Student: What surface does the binder cover on its target, a bacterial nucleotidyltransferase domain-containing protein?

The target is MILKNLDPELINEIVQRLVNALKPEKIYLFGSHAYGQPNDDSDVDLLIVVEDTDIPNRKKADDGYHALSGLLLPAEIKVVKQAEFDKRSKWLNSIERVVSEKGKTLYVRYG

The starting minibinder is SDNEEALRKIEEQLKKAVREYKERREETEDEVYKEVFLEHYQNKLIWKAKRRGISEERIEEFVKEFLELAQ

Predicted structure:
Amino acid sequence: MILKNLDPELINEIVQRLVNALKPEKIYLFGSHAYGQPNDDSDVDLLIVVEDTDIPNRKKADDGYHALSGLLLPAEIKVVKQAEFDKRSKWLNSIERVVSEKGKTLYVRYG
Amino acid sequence: SDNEEALRKIEEQLKKAVREYKERREETEDEVYKEVFLEHYQNKLIWKAKRRGISEERIEEFVKEFLELAQ
């Protein structure tokens, strides 16, 4: 469910910038904007699944913030490798599990 | 006009933004990303102020204060 503060045009712009910069496997919206009650202090929480590489997740996250430069939004970006996402989504108490079960899928890579 | 509760909340967000920017700046190795995060936390502040109906003039004042404190 997309809340009124994140209109579809803004969501599309966010996705296109992140896809171009990161070539992700998936982008999820999570947190209050996906399945909670957002308030005026709520960030836009994004979890980005990328292919397994030696590039640190922090470096990819920094690239994501750079890609969103110029957009007026309170994004918070978390990057995770595909293998780690698959592993941690099976844990009882992980953010990856919550995202896999309740997150809003914004993008999935496919040909 | 801006109400006092909204202004108080934005002052809290300003202090939080300065603290979080400085923490992220300490973690960032690349100088170009320091500027990315400065913009990010500035825009987060503007976003929250606009949602509370803060006037454009007052938002400009908060942004100046953020930039001064973020040095």
């Amino acid at each position: 469910m997309i809340l009124k503060n994140l209109d579809p045009e803004l969501i599309n712009e966010i996705v296109q910038r992140l896809v171009n910069a990161l070539k992700p496997e998936k982008i999820y919206l999570f947190g209050s904007h996906a399945y909670g009650q957002p308030n005026d202090d709520s960030d836009v929480d994004l979890l980005i699944v990328v292919e397994d590489t030696d590039i640190p997740n922090r470096k990819k996250a920094d690239d994501g913030y750079h890609a969103l430069s110029g957009l007026l939004l309170p994004a918070e970006i978390k990057v995770v490798k595909q293998a780690e996402f698959d592993k941690r989504s099976k844990w009882l108490n992980s953010i990856e599990r919550v995202v896999s079960e309740k997150g809003k899928t914004l993008y999935v890579r496919y040909g | 006009s801006d109400n006092e509760e909204a202004l108080r909340k934005i002052e809290e967000q300003l202090k939080k933004a300065v603290r979080e920017y400085k923490e992220r700046r300490e973690e960032t190795e690349d100088e170009v990303y320091k500027e990315v995060f400065l913009e990010h936390y500035q825009n987060k502040l503007i976003w929250k102020a606009k949602r509370r109906g803060i006037s454009e003039e007052r938002i400009e004042e908060f942004v100046k204060e953020f930039l001064e404190l973020a040095q």

Tutor: It covers a helix bearing Asp62, Tyr65 and His66, a loop with Leu72 and Pro74, the strand at Ala75 and Glu76, and an acidic loop holding Asp40, Asp41 and Asp43. All structures and binding changes here are computed, not measured.

Student: Binder Phe37, in the second helix, lies against target Asp62 and Tyr65. Tell me if Phe37Tyr compromises binding.

Tutor: It doesn't; predicted binding strengthens. The ring keeps its contacts and adds a hydrogen bond to Asp62, the likely gain. This becomes the incumbent, the best design so far, on which further replacements are made.

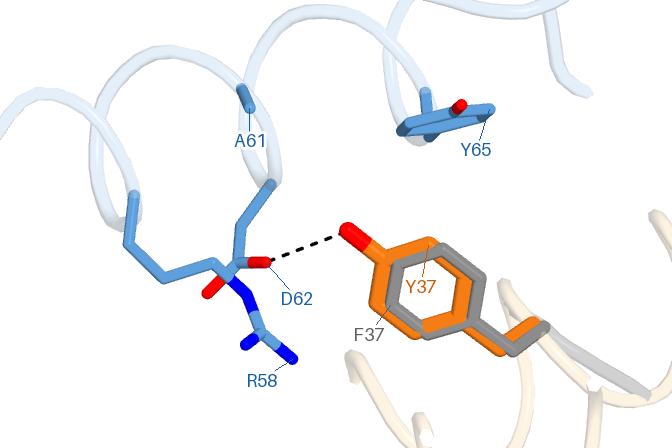
Phe37Tyr beside target Asp62 and Tyr65, with the old side chain gray, the new one orange and target residues blue. Throughout, dashed lines are the polar contacts of just the one model drawn; the text goes by what most predictions agree on, which may be fewer bonds.

Student: Binder Arg24 grazes target Tyr65 and Glu76, binder Tyr41 grazes Glu76, and binder Lys50 grazes target Leu72. Tell me whether Arg24Leu/Tyr41Ile/Lys50Arg affects binding.

Tutor: It seems to: predicted binding weakens sharply. The binder cannot be placed reliably, so there are no new contacts to interpret, and no single replacement can be blamed.

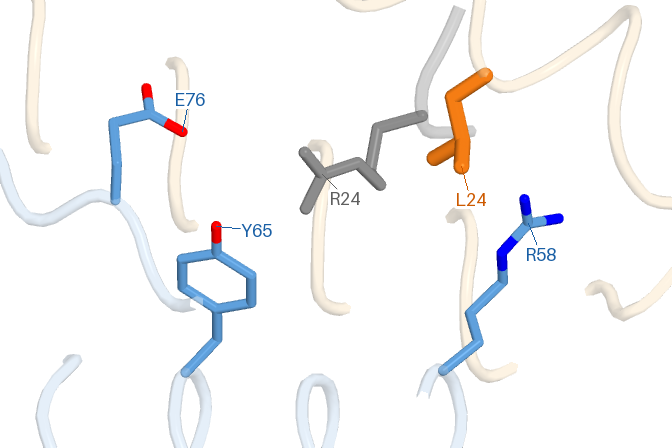
Arg24Leu with target Arg58, Tyr65 and Glu76.

Student: Binder Lys9 has no steady partner. Binder Tyr33 touches target Asp62 and His66 and hydrogen-bonds to Asp63, while binder Lys44 meets target Pro74 and pairs with Asp43 and Glu76. Would Lys9Arg/Tyr33Met/Lys44Ala hurt the grip?

Tutor: No, it is predicted to improve it, and all three are carried forward. Arg9 forms a salt bridge with target Asp41, while Met33 and Ala44 keep the packing but lose the polar links. The new bridge may help, though the credit can't be divided.

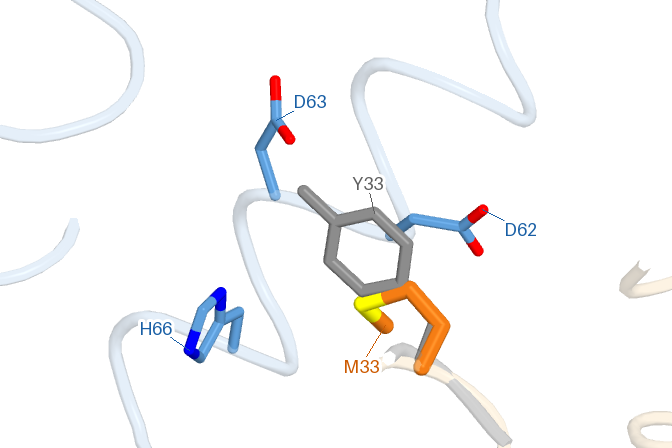
Tyr33Met with target Asp62, Asp63 and His66.

Student: Binder Arg52 rests on target Asp40 and forms a salt bridge with Asp41. Would Arg52Met likely compromise the hold?

Tutor: Unlikely; the modelled hold stays about the same, so the incumbent stands. Methionine touches both aspartates, suggesting that this bridge is dispensable.

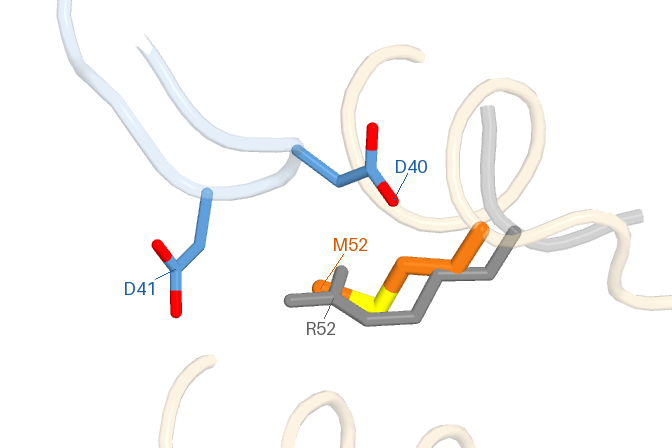
Arg52Met with target Asp40 and Asp41.

Student: Binder Val36 nestles against target Tyr65 and His66. Relative to the incumbent, would Val36Ser be expected to raise or lower binding?

Tutor: Lower it, most likely by a lot. Serine hydrogen-bonds to His66, but that apparently cannot repay the lost nonpolar packing against the two rings.

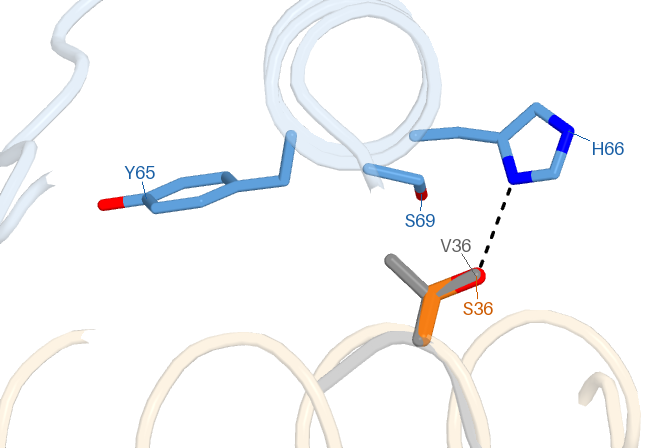
Val36Ser with target Tyr65, His66 and Ser69.

Student: Binder Glu27, in the first helix, only brushes target Arg58. Does Glu27Asp lose affinity?

Tutor: No, predicted affinity is preserved, with no gain to carry forward. The shorter acid also just brushes Arg58, so length seems to matter little here.

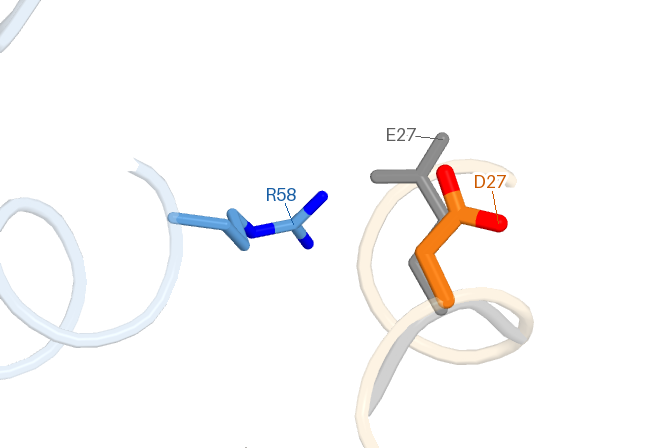
Glu27Asp with target Arg58.

Student: Binder Glu20, on the same helix, has no lasting target contact. Tell me if Glu20Lys compromises binding.

Tutor: It doesn't; computed binding strengthens, giving a new incumbent. Lys20 forms a salt bridge with target Glu76, and binder Tyr41 gains a hydrogen bond to that residue. Putting a positive charge in place of a negative one near an acid is the probable reason.

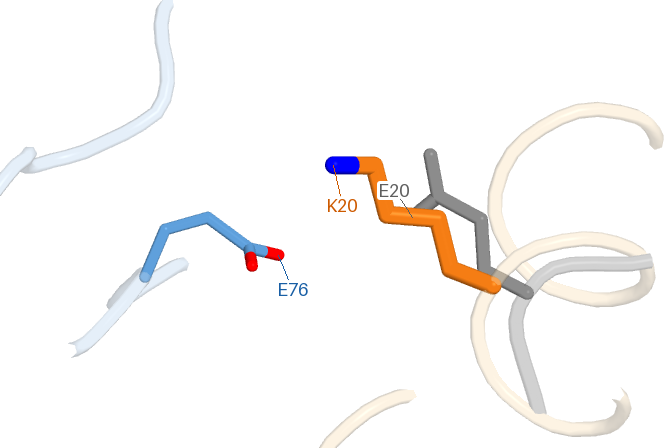
Glu20Lys with target Glu76.

Student: Binder Ile46 leans on target Leu72. Tell me whether Ile46Glu affects binding.

Tutor: It seems to: modelled binding weakens. Glutamate finds no steady partner, and binder Val36 loses touch with target Tyr65. A charged group is presumably poor company for leucine.

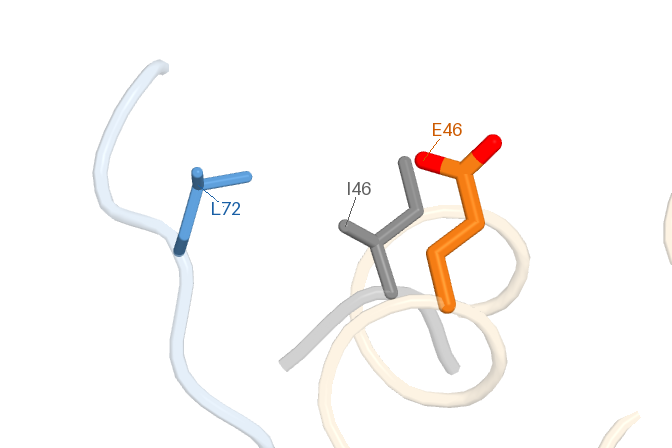
Ile46Glu with target Leu72.

Student: Binder Arg51 lies along target Asp40 and forms a salt bridge with it. Would Arg51His hurt the grip?

Tutor: No, predicted binding holds steady, and the incumbent stays. Histidine hardly reaches Asp40, so this bridge also seems to contribute little.

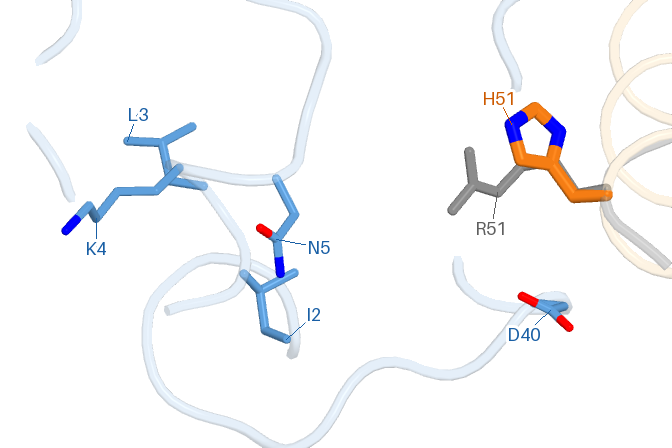
Arg51His with target Asn5 and Asp40.

Student: Binder Asp30 sits in the loop between the first two helices, without a steady target contact. Would Asp30Thr likely compromise the hold?

Tutor: Unlikely; the computed hold is about the same. Threonine finds no partner either. Binder Glu27 and Tyr41 lose polar links to target Arg58 and Glu76, at no evident cost. We keep Asp30.

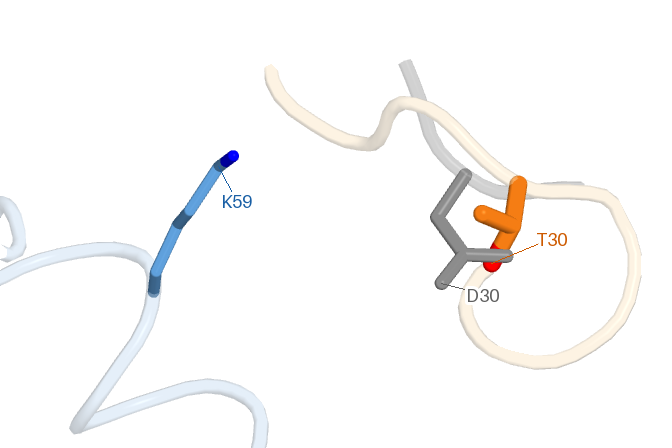
Asp30Thr with target Lys59.

Student: Binder Gln13 touches target Asp41, binder Val36 sits on target Tyr65 and His66, and binder Arg51 pairs with target Asp40. Would Gln13Met/Val36Ala/Arg51Met be expected to raise or lower binding?

Tutor: Lower it, and steeply, in the prediction. The methionines still touch their aspartates, though the bridge to Asp40 goes, and Ala36 only skims target His66 and Ser69. Given the serine result, I suspect the shrunken residue 36, but this design doesn't isolate it.

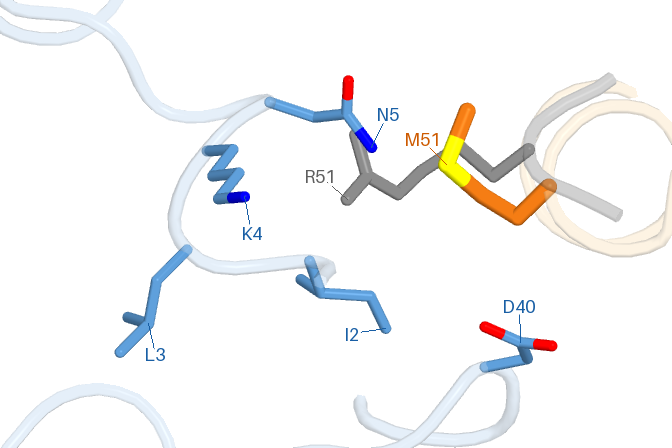
Arg51Met with target Asn5 and Asp40.

Student: Binder Lys48 touches target Asp41 and Pro74, hydrogen-bonds to the Asp41 backbone and forms a salt bridge with Asp43. Does Lys48Ser lose affinity?

Tutor: No, predicted affinity is preserved, though the incumbent remains. Serine makes just a hydrogen bond to Asp41, which may be enough here.

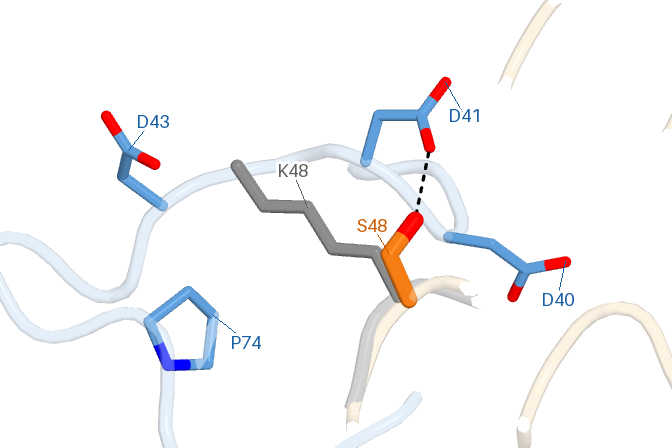
Lys48Ser with target Asp40, Asp41, Asp43 and Pro74.

Student: Take that same binder lysine, with its links to target Asp41, Asp43 and Pro74. Tell me if Lys48Asn compromises binding.

Tutor: Yes, predicted binding is compromised. Asparagine only grazes Asp40, Asp41 and Pro74, and binder Glu12 ends up near the like-charged Asp41. Since serine is tolerated, losing the hydrogen bond to Asp41 is a likelier cause than losing the charge.

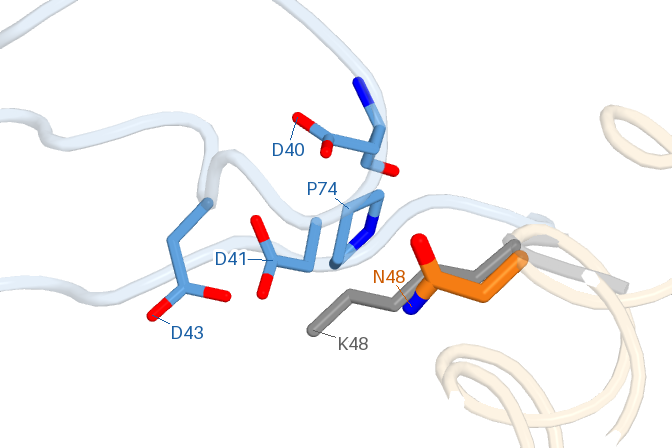
Lys48Asn with target Asp40, Asp41, Asp43 and Pro74.

Student: Back to binder Val36, against target Tyr65 and His66. Tell me whether Val36Leu affects binding.

Tutor: It seems to: computed binding weakens. Leucine still meets both rings, but binder Met33 loses its contact with His66. Perhaps the site fits valine closely, with smaller residues underfilling it and leucine crowding a neighbour.

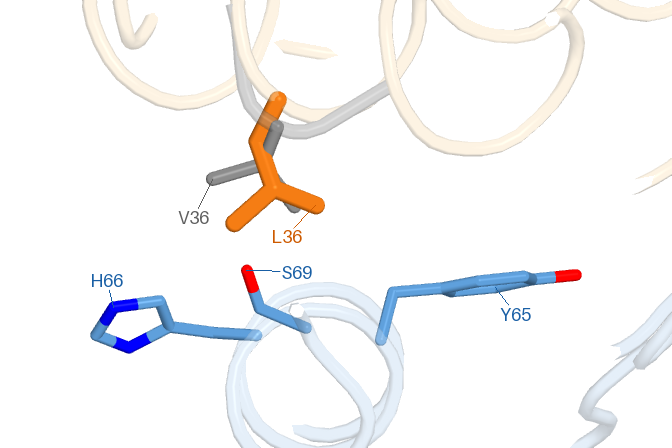
Val36Leu with target Tyr65, His66 and Ser69.

Student: Binder Ala44 sits against target Pro74. Would Ala44Val hurt the grip?

Tutor: Yes, it is expected to weaken it. Valine still touches Pro74, but binder Lys48 loses that proline, and binder Val36 and Glu27 lose their links to target Tyr65 and Arg58. A branched side chain may nudge the helix out of place.

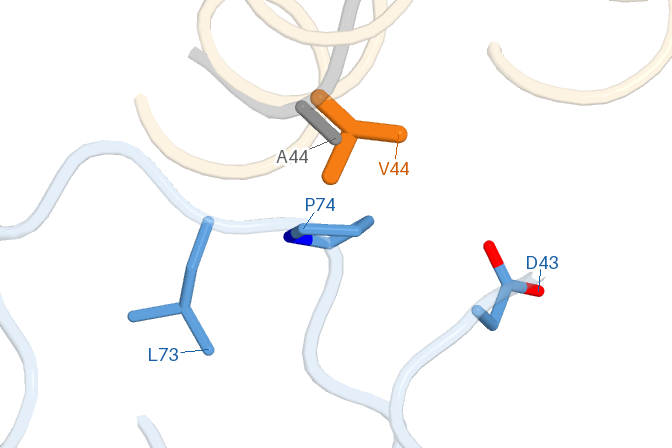
Ala44Val with target Asp43, Leu73 and Pro74.

Student: Binder Tyr37 now hydrogen-bonds to target Arg58 and Asp62 and lies on Tyr65. Would Tyr37Ala likely compromise the hold?

Tutor: Yes, and the predicted loss is large. Alanine makes no steady contact, and binder Arg24 and Tyr41 lose their links to target Glu76. The ring and its hydroxyl appear to anchor this region.

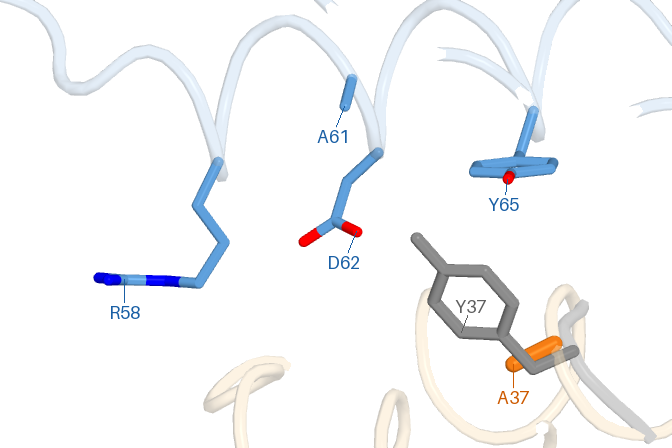
Tyr37Ala with target Arg58, Asp62 and Tyr65.

Student: Binder Trp47 covers target Leu72, Leu73 and Pro74. Would Trp47Tyr be expected to raise or lower binding?

Tutor: Raise it, most likely, so it becomes the incumbent. Tyrosine covers the same residues, and binder Glu27 loses its salt bridge with target Arg58. The smaller ring may fit better, but the contacts don't explain the gain.

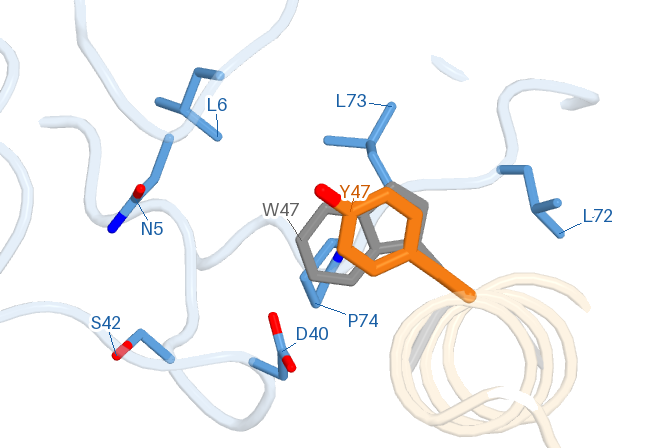
Trp47Tyr with target Leu72, Leu73 and Pro74.

Student: Which design is best overall?

Tutor: That one, carrying Lys9Arg/Glu20Lys/Tyr33Met/Phe37Tyr/Lys44Ala/Trp47Tyr. It is predicted to bind far better than the start, with a confidently modelled interface.

Its sequence is SDNEEALRRIEEQLKKAVRKYKERREETEDEVMKEVYLEHYQNALIYKAKRRGISEERIEEFVKEFLELAQ

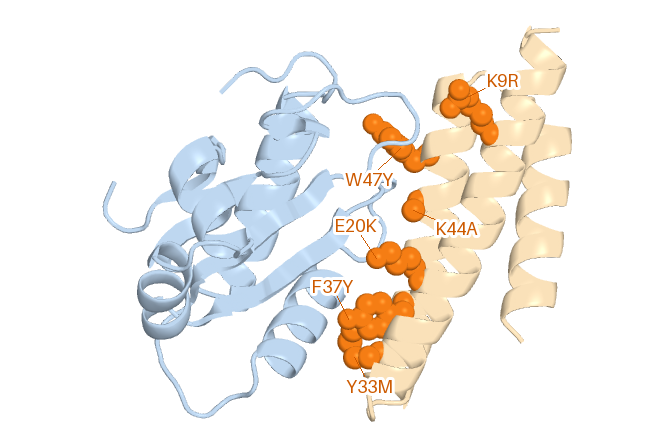
The final complex, with the target pale blue, the binder pale orange and side chains that differ from the start as orange spheres.

Student: So what does this target want from a binder?

Tutor: The predictions favor a closely fitted second helix. Against the target's helix, they favor valine at binder position 36 and tyrosine at 37, whose hydroxyl reaches Asp62. His40 of the binder, never varied, sits by target Tyr65 and Ala75. Along the target's Leu72 to Pro74 loop, they favor alanine over valine at binder position 44, nonpolar isoleucine at 46 and tyrosine over tryptophan at 47.

Around that core, they favor lysine at binder position 20 facing target Glu76, a hydrogen bond from position 48 to target Asp41, and possibly arginine at 9. The binder's salt bridges from 51 and 52 each look optional. Avoid resizing 36, removing the ring at 37, putting an acid at 46 or asparagine at 48, and combining Arg24Leu/Tyr41Ile/Lys50Arg.